# Reading an Antibody Interface, One Swap at a Time

The target was an F-box domain-containing protein from Rotaria sp. Silwood2.

Target sequence: MSERKCQKTTQINEENRILNTTTITKFEHLPNELILTCFTYFDFYRLYEIFFGLNQHLNELILNQAKIYINLCSIPHGKFLTFCFKLNQLTTIGKNYPLSIQTWDEDKFNLILNDDFTKDKFSKLKSLSISNIKVSTLTDILFDETTKLYETLERLSLENEISGEDYEIEGKSQSNE

Starting antibody, heavy chain (HC) and light chain (LC), each numbered sequentially: VH: EVKLVESEGGLVQPGSSMKFSCTASGFTFKRYFMAWVRQVPGKGLEWVANILGYNGDADYLDSLKSRFIISRDNAKNILYLQMSSLKSEDTATYYCARVSVMGIFDYWGQGTTLTVSS VL: DIVMTQSQKFMSTSVGDRVSVTCKASQNIEKMLAWYQQKPGQSPKALIYSASIRASGVPDRFTGSGSGTDFTLTINNVQSEDLAYFCQQFNDNIFTFGGGTKLEIK

Modelled complex:
């Protein structure tokens, strides 16, 4: 049977519900609550990469209603600036803000929480899961006067050692990559 | 006030090496993404390399990665560019720049000129 | 590599005019584009990021527009200085610039 079916919903009747592969591929036909529940299984980079731009309905759900979780360590090398561009779209077009950050990447964490363009986007952050980050960095970010994370954060999870400051010296000996 | 000051430029012969430094002040240097951008006479601007603050991850223009090394000293707030096997096409004004997470170079030094000529 | 093309290298204009500087990307870059101004003998200054958002302290006579491959910087009320304007894209931490457009003030 022709897939020119397009928008012919009535043909989906009882007998052909298994063969209605367009319904299976038409994720947007699910109730919004189920779509939003599925979205919770993805960090923001993957959520945007997979679903944003497929159609306007999904875009509006991401921009306005999805719970936004950031994993800085899931961002491929070289994609960090693209990630920040997408984050800016979320907060300026949709007024949707990240709820959590998970990371062991101190550089990216410092950049997005200190950069003048992005640091105010974390005013609704509830959860922070961190490892391998210097205490001074954590303290500076938690008590930053602009974001005031100490007032809004509900969960702080610390894993592994929070090392001292020797990390800066290592920068001068790093590889070209 | 953010300030970036490049070291003195020079005239060198092809095949030589040169190292530029850039002293940063007015911001917490170690927390920022830093870059070198050059302006080639008659060709305009060309990004050379960038480097993250703590782990030293770096990206390079592909044609330069075998000859150029970006590095930083976070204790001294200095960004470096080590250039080797220099060619006449490397003649340019080199700018130290700070990279915003929005993908722009929001602060620039005044530039330093390298001339590679026999 | 993504090539950024500014087809007009020079534009003649007069103080008070409205001019449009164009920039074309060799492939879709969404809105990942910036505009810079450079005065003779000086380093560039950021004007616009994300195609249309003015950097801090930039007057509203500068307006960025476009998405995908075609971008425009509109300058209202041109001032009495010779200035150059460059577009710049980023993709995968790779940055490329257009060749620049210089305004020549009559």
């Amino acid at each position: 049977m022709s897939e020119r079916k397009c928008q012919k919903t009535t043909q989906i009747n009882e007998e052909n519900r298994i063969l209605n592969t367009t319904t299976i591929t038409k994720f947007e036909h699910l109730p919004n609550e189920l779509i939003l529940t599925c979205f919770t299984y993805f960090d923001f980079y993957r959520l945007y990469e997979i679903f944003f731009g497929l159609n306007q309905h999904l875009n509006e759900l991401i921009l306005n209603q999805a719970k936004i979780y950031i994993n800085l360590c899931s961002i491929p090398h070289g994609k960090f600036l693209t990630f920040c561009f997408k984050l800016n779209q979320l907060t300026t077009i949709g007024k949707n803000y990240p709820l959590s950050i998970q990371t062991w990447d101190e550089d990216k964490f410092n950049l997005i929480l200190n950069d003048d363009f992005t640091k105010d986007k974390f005013s609704k952050l509830k959860s922070l899961s961190i490892s391998n980050i210097k205490v001074s960095t954590l303290t500076d970010i938690l008590f930053d006067e602009t974001t005031k994370l100490y007032e809004t954060l509900e969960r702080l999870s610390l894993e592994n050692e929070i090392s001292g400051e020797d990390y800066e010296i290592e920068g001068k000996s790093q590889s070209n990559e | 006030e953010v300030k970036l000051v490049e070291s003195e430029g020079g005239l060198v012969q092809p095949g030589s090496s040169m190292k530029f430094s850039c002293t940063a002040s007015g911001f917490t240097f170690k927390r920022y993404f830093m870059a070198w951008v050059r302006q080639v006479p008659g060709k305009g601007l060309e990004w050379v390399a960038n480097i993250l603050g703590y782990n030293g991850d770096a990206d390079y223009l592909d044609s330069l990665k075998s000859r150029f090394i970006i590095s930083r000293d976070n204790a001294k707030n200095i960004l470096y560019l080590q250039m080797s096997s220099l060619k006449s096409e490397d003649t340019a004004t080199y700018y130290c720049a700070r990279v915003s997470v929005m993908g722009i170079f929001d602060y620039w030094g005044q530039g330093t000129t390298l001339t590679v000529s026999s | 590599d993504i090539v950024m093309t500014q087809s007009q290298k020079f534009m003649s204009t007069s103080v008070g005019d409205r001019v449009s500087v164009t920039c074309k990307a060799s492939q879709n870059i969404e809105k990942m584009l910036a505009w810079y101004q450079q005065k003779p003998g000086q380093s560039p200054k950021a004007l616009i990021y994300s195609a249309s958002i003015r950097a801090s302290g930039v007057p509203d006579r500068f307006t960025g527009s476009g998405s995908g491959t075609d971008f425009t910087l509109t300058i209202n009320n041109v001032q009495s200085e010779d200035l150059a304007y460059f577009c710049q894209q980023f993709n995968d931490n790779i940055f490329t610039f257009g060749g620049g457009t210089k305004l020549e003030i009559k």

Every structure and outcome below is a structure prediction model's opinion of the interface; none was measured in a laboratory.

## CDR-H2 and the Asp107 helix

The HC Tyr54→Asn/HC Gly103→Lys/LC Ser50→Thr/LC Phe90→Leu variant was expected to show far weaker binding than the template, which at this point was the starting antibody. In the template, HC Tyr54 in CDR-H2 packed against target Glu106, Asp107, Asn110 and Lys134, while its backbone hydrogen-bonded to Asp107. LC Phe90 in CDR-L3 lay against target Leu81 and Phe85, LC Ser50 touched Phe85, and HC Gly103 made only slight contact with Leu81. None of the four new side chains could be placed reliably, so their contacts cannot be described. One plausible reason for the drop is the loss of two aromatic rings, at HC 54 and LC 90, but the four swaps were never separated. The template stayed as it was.

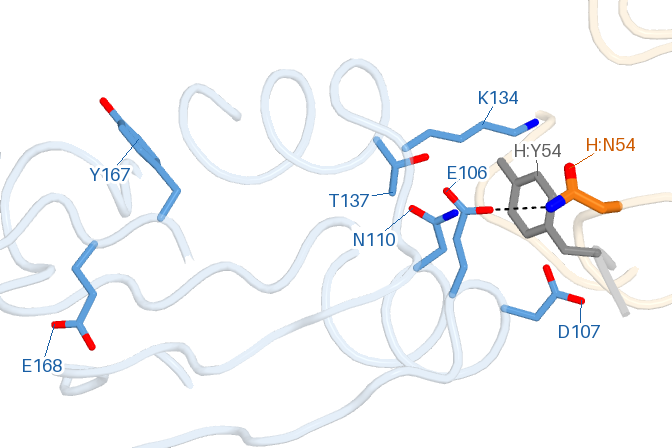
Close-up of HC Tyr54→Asn, with the old side chain gray, the new one orange and the target's residues blue, among them Glu106, Asp107, Asn110 and Lys134. These views use one predicted model apiece and draw its polar contacts as dashes; the description keeps to bonds found in a majority of the models.

## CDR-H1, CDR-H3 and Phe117

The predicted affinity of the HC Arg31→Asp/HC Tyr32→His/HC Asp106→His variant for the target increased, and it became the new template. The contacts in CDR-H1 did not make this obvious. Arg31 had formed a salt bridge with target Asp140 and packed on Asn110; Asp31 packed on Asn114 instead. Tyr32 had hydrogen-bonded to the backbone of Asn114, whereas His32 only brushed Leu111 and Asn114. In CDR-H3, Asp106 had made slight contact with target Phe117, and His106 packed firmly on it. An aromatic side chain probably suited Phe117 better than a charged acid did. The binder also shifted, bringing new hydrogen bonds from HC Tyr54 to Asn110 and from HC Ser100 to Asp115, so the gain belongs to the set.

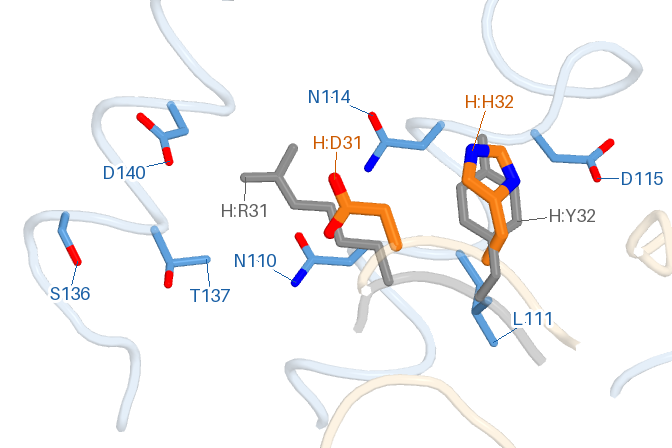
Close-up of HC Arg31→Asp and HC Tyr32→His, near target Asn110, Leu111, Asn114 and Asp140.

HC Phe33→Tyr/HC Asp57→Asn/HC Met102→Leu/HC Ile104→Phe against the template, predicted binding: advantage to the variant, which was carried forward. Tyr33 in CDR-H1 kept its predecessor's place on target Leu81. Asn57 in CDR-H2 lost the slight contact Asp57 had made with His77. In CDR-H3, Met102 had packed on Phe85, Asn88 and Phe117; Leu102 gave up Phe85 but reached Cys84 and Thr118. Phe104 covered Phe117, as Ile104 had. Placing an aromatic ring against an aromatic residue may have helped at 104, though no variant isolated that swap.

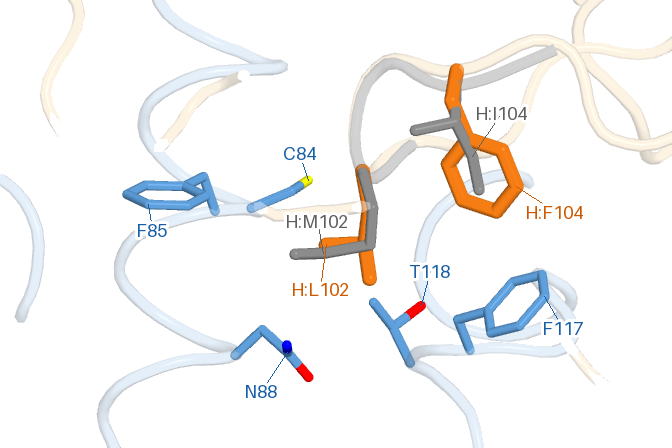
Close-up of HC Met102→Leu and HC Ile104→Phe, near target Cys84, Asn88, Phe117 and Thr118.

## The CDR-H3 core and the light chain beside it

Next came HC Val101→Arg/LC Phe95→Trp. Predicted call: reduces binding. The template was kept. Val101 sat in the middle of CDR-H3, packed on target Phe80, Cys84, Leu111, Asp115 and Thr118, with its backbone hydrogen-bonded to Asp115. Arg101 gained a salt bridge with Asp115 and a hydrogen bond to the backbone of Leu111, but lost Phe80 and the backbone bond. LC Trp95 still packed on Leu81, as Phe95 had. The binder shifted, and HC Ser100 lost its hydrogen bond to Asp115. A long, charged side chain was probably a poor fit for a site lined partly by Phe80, Cys84 and Leu111, even with an acid close by.

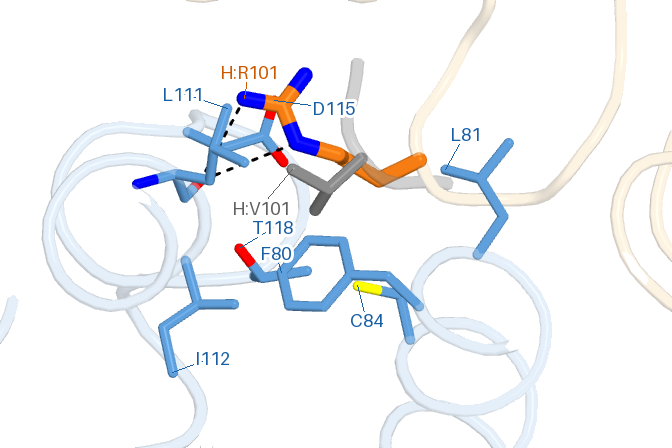
Close-up of HC Val101→Arg, near target Phe80, Cys84, Leu111, Asp115 and Thr118.

The HC Asp31→His/LC Met32→Trp variant was expected to show far weaker binding than the template, which remained in place. The swapped positions did not explain this. Asp31 had packed on target Asn114 with its negative charge close to that of Asp140; His31 removed the like charge and touched both Asn110 and Asn114. LC Trp32 in CDR-L1 kept Met32's contacts with Thr82 and Phe85. The losses came elsewhere, as the binder shifted: HC Arg98 lost its salt bridge with Asp116, and HC Ser100 its hydrogen bond to Asp115. The extra bulk of Trp may have forced that shift, but His31 changed at the same time.

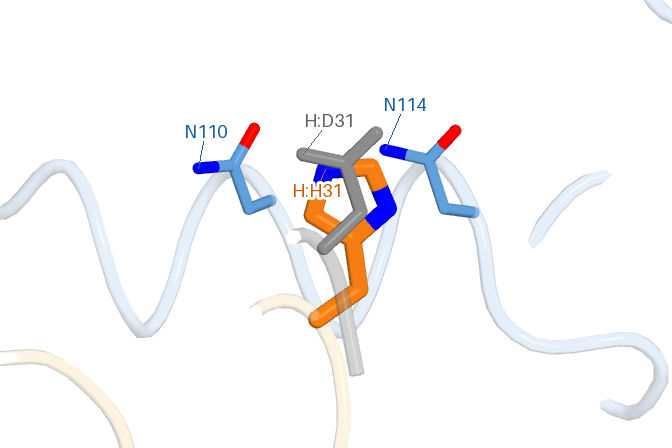
Close-up of HC Asp31→His, near target Asn110 and Asn114.

The predicted affinity of the HC Tyr54→Met/LC Phe90→Arg variant for the target decreased, and the template was retained. HC Tyr54 had packed on target Asp107. Met54 packed on Glu106 and Asn110, and its backbone hydrogen-bonded to Asp107, so this position was not short of contacts. LC Phe90 had rested on Leu81 and Phe85; Arg90 kept Leu81, lost Phe85 and gained a hydrogen bond to Thr82. Trading an aromatic ring for a charged chain beside Phe85 was a likely cost, though the share owed to Met54 is unknown. HC Ser100 also lost its hydrogen bond to Asp115.

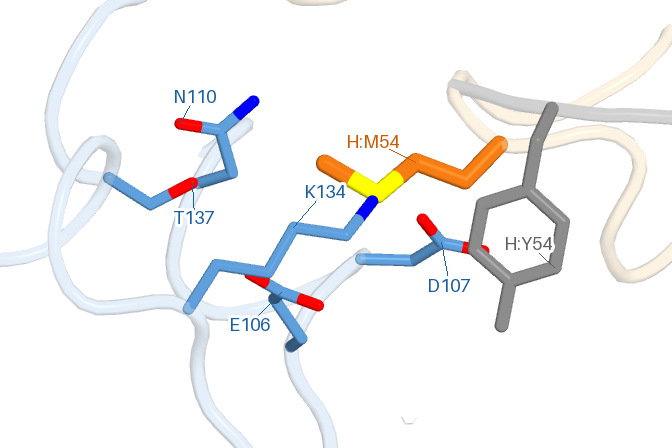
Close-up of HC Tyr54→Met, near target Glu106, Asp107 and Asn110.

HC Tyr33→Lys/HC Leu102→Asn against the template, predicted binding: a large advantage to the template, which therefore stood. Leu102 had packed on target Cys84, Asn88, Phe117 and Thr118. Asn102 kept only a hydrogen bond to Thr118. In CDR-H1, Tyr33 had packed on Leu81, while Lys33 moved to Leu111. HC Asp59 also lost its hydrogen bond to His77. The likeliest reason is that a small polar side chain could not replace the nonpolar contact Leu102 made, although Lys33 may have added to the loss.

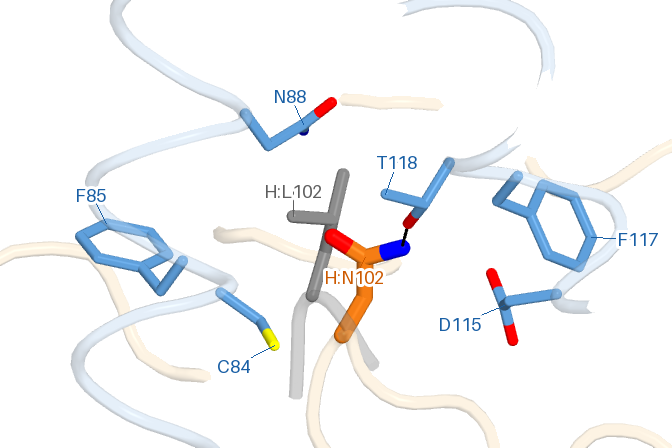
Close-up of HC Leu102→Asn, near target Cys84, Asn88, Phe117 and Thr118.

## CDR-L1 and CDR-L2

Then the LC Met32→Lys/LC Ala55→Ile variant was examined. Predicted call: enhances binding. Both swaps entered the template. Met32 in CDR-L1 had packed on target Thr82 and Phe85; Lys32 kept both contacts and added a hydrogen bond to Thr82. Ala55 in CDR-L2 had no lasting contact with the target, whereas Ile55 packed on Phe117. Each swap added something without giving up a contact, which fits the result. A larger nonpolar side chain at 55 could reach Phe117, but the two contributions were not separated.

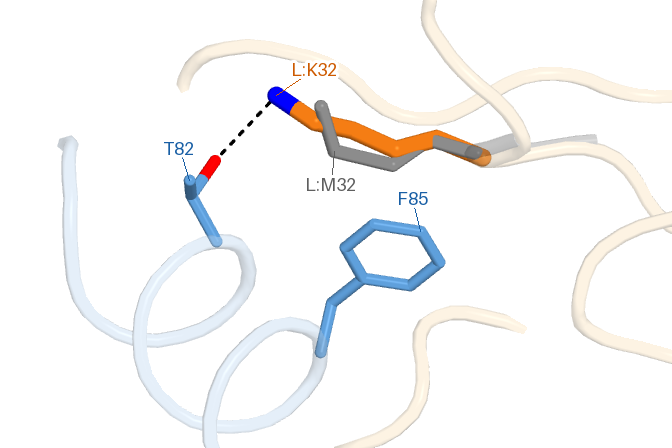
Close-up of LC Met32→Lys, near target Thr82 and Phe85.

## Heavy-chain loops across the helices

The HC Tyr33→Lys/HC Tyr54→Arg/HC Arg98→Val/HC Tyr107→Phe variant was expected to bind more weakly than the template, which did not change. Tyr33 had packed on target Leu81; Lys33 made only marginal contact with Leu81 and Leu111. Tyr54 had packed on Glu106, Asp107 and Asn110, with hydrogen bonds to Asn110 and Thr137 and a backbone bond to Asp107. Arg54 gained a salt bridge with Glu106 and kept Thr137, but sat near the like charge of Lys134. Val98 could not maintain Arg98's salt bridge with Asp116, and position 107 made slight contact with Asp116 either way. Losing that charge pair was a plausible cost, one of several that arrived together.

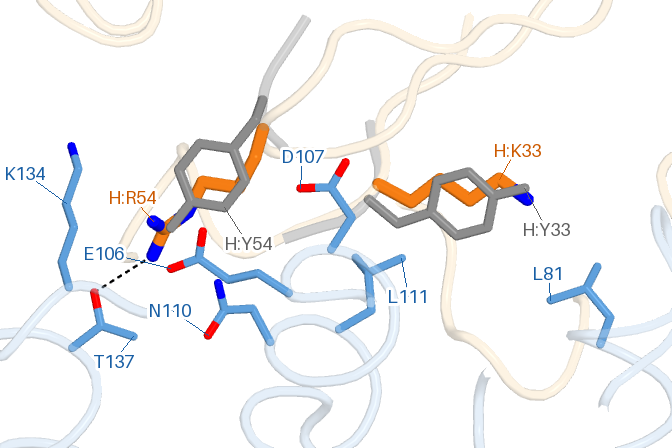
Close-up of HC Tyr54→Arg and HC Tyr33→Lys, near target Leu81, Glu106, Asp107 and Lys134.

The predicted affinity of the HC His32→Tyr/HC Leu102→Met variant for the target decreased, so neither swap was kept. Both restored residues of the starting antibody. His32 had only grazed target Leu111 and Asn114; Tyr32 packed on Asp115. Met102 retained Cys84, Asn88 and Phe117 but lost Thr118. Farther away, HC Tyr54 lost its hydrogen bonds to Asn110 and Thr137, and HC Arg98 its salt bridge with Asp116. Those lost polar contacts may account for the drop, but which swap disturbed them is unclear.

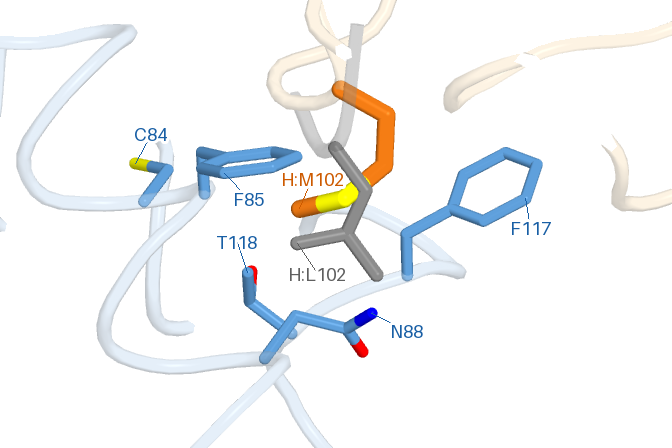
Close-up of HC Leu102→Met, near target Cys84, Asn88, Phe117 and Thr118.

HC Asp31→Ala/HC Asn57→Tyr/HC Asp59→Asn/LC Asp92→Glu against the template, predicted binding: roughly a tie, and the template was left alone. Ala31 packed on target Asn110 and Asn114 and removed the like charge near Asp140. Tyr57 kept His77 and added Gln174. Asn59, however, lost both the hydrogen bond and the packing that Asp59 had made with His77. LC Glu92 preserved the salt bridge with Lys79, as expected when one acid replaces another. Gains and losses may simply have offset each other.

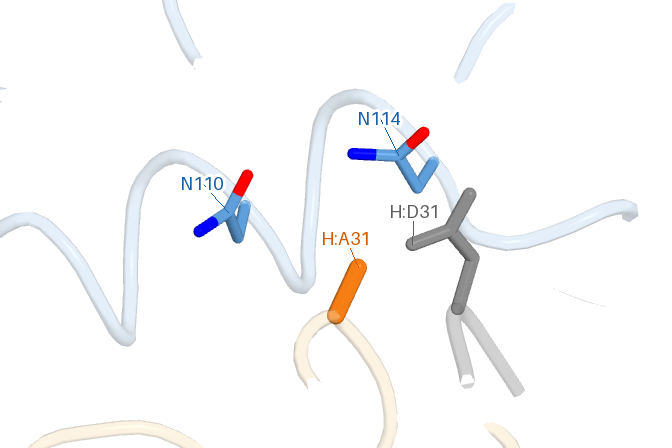
Close-up of HC Asp31→Ala, near target Asn110 and Asn114.

HC Asp31→Thr/LC Lys32→Leu followed. Predicted call: reduces binding, by a large margin. The template held. Thr31 packed on target Asn110 and Asn114, much as Ala31 had. LC Leu32 kept Phe85 but lost both the packing on Thr82 and the hydrogen bond to it, which a nonpolar side chain cannot make. HC Tyr54 also lost its hydrogen bonds to Asn110 and Thr137. These losses fit the direction of the result, but do not fully explain its size.

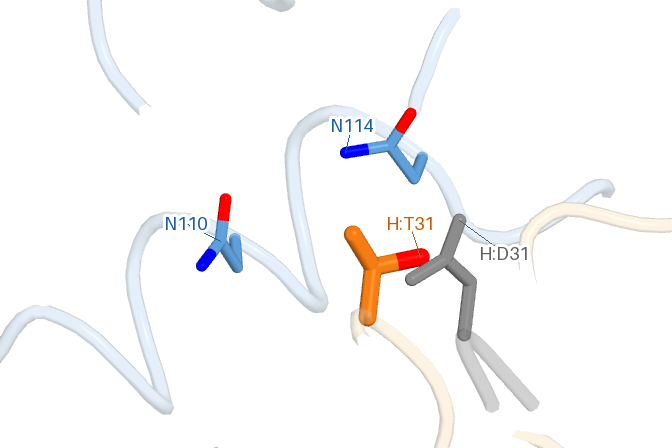
Close-up of HC Asp31→Thr, near target Asn110 and Asn114.

The HC Leu52→Asp/LC Ile55→Val variant was expected to bind about on par with the template, which was not replaced. Leu52 in CDR-H2 had packed on target Asp107 and Leu111. Asp52 lost Leu111 and brought a like charge close to Asp107, normally an unfavorable pairing. LC Val55, shorter than Ile55, made only faint contact with Phe117. Against this, HC Asp31 gained a hydrogen bond to Asn114 and HC Tyr33 reached Phe80. These new contacts may have balanced the losses.

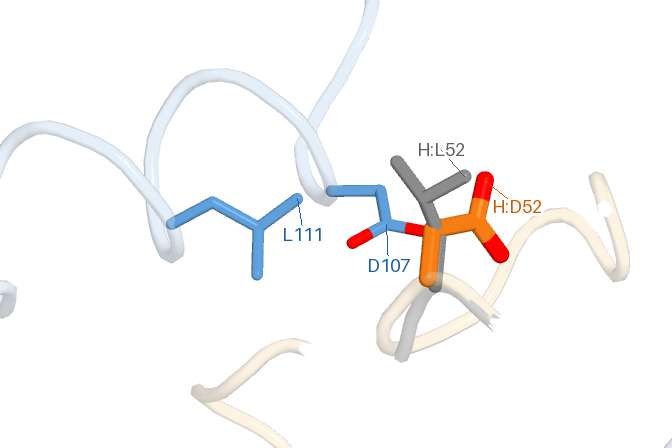
Close-up of HC Leu52→Asp, with the old binder laid onto the new pose, near target Asp107 and Leu111.

The predicted affinity of the HC His32→Gln/HC Tyr54→Arg/HC Leu102→Asp variant for the target fell sharply, and the template was unchanged. Gln32 made only slight contacts, as His32 had. Arg54 formed a salt bridge with target Asp107 but lost Tyr54's hydrogen bonds to Asn110 and Thr137. Asp102 was left with faint contact to Asn88 and Phe117, where Leu102 had packed on four residues. A charged acid probably suited that partly nonpolar site badly, though the binder also shifted and three swaps were involved.

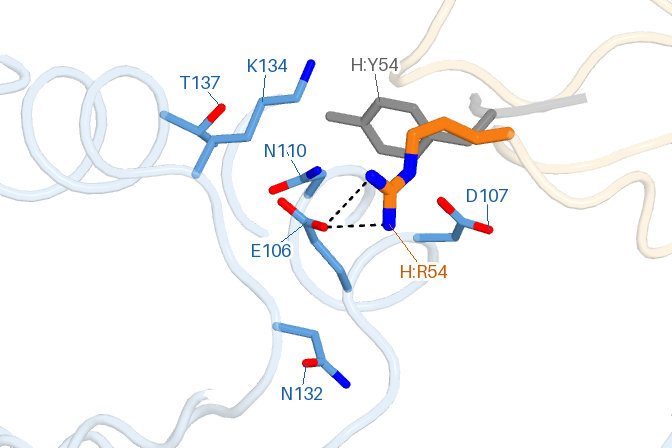
Close-up of HC Tyr54→Arg, near target Glu106, Asp107, Asn110 and Thr137.

The overall best design was therefore the template set by LC Met32→Lys/LC Ala55→Ile, which also carried the seven earlier HC swaps at 31, 32, 33, 57, 102, 104 and 106. It was predicted to bind far more strongly than the starting antibody.

Best design: VH: EVKLVESEGGLVQPGSSMKFSCTASGFTFKDHYMAWVRQVPGKGLEWVANILGYNGNADYLDSLKSRFIISRDNAKNILYLQMSSLKSEDTATYYCARVSVLGFFHYWGQGTTLTVSS VL: DIVMTQSQKFMSTSVGDRVSVTCKASQNIEKKLAWYQQKPGQSPKALIYSASIRISGVPDRFTGSGSGTDFTLTINNVQSEDLAYFCQQFNDNIFTFGGGTKLEIK

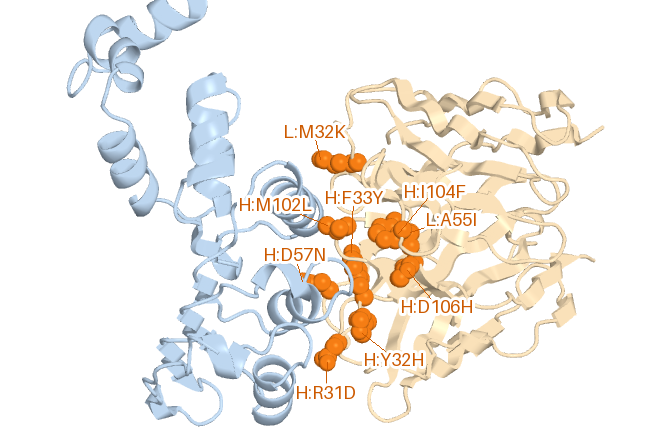
The whole final complex, with the target pale blue, the binder pale orange and the side chains that differ from the start shown as orange spheres.

## What this target wants from a binder

The predictions favor a nonpolar CDR-H3 core. At HC 102, Leu was the best residue seen; Asn, Asp and a return to Met all appeared in weaker variants, always with other swaps. Val at HC 101 looked preferable to Arg. Aromatic residues at HC 104 and 106 suited target Phe117, and Ile at LC 55 also reached it, though Val there came in a tie.

Tyr at HC 54 is worth keeping for its reach across Glu106, Asp107 and Asn110: Asn, Met and Arg all came with predicted losses, never alone. Tyr at HC 33 and Phe at LC 90 also look like sound choices, with the same caution. At LC 32, Lys could both pack and hydrogen-bond; Trp and Leu came in much weaker variants.

Charge helped where it met its opposite: HC Arg98 with target Asp116, and an acid at LC 92 with Lys79. New salt bridges from Arg at HC 54 or 101 did not rescue their variants. HC 31 remains unsettled, since Ala accompanied a tie but His and Thr large losses. HC 52, 57 and 59 appeared more tolerant. Above all, the predictions advise against putting polar or charged side chains into the HC 102 site.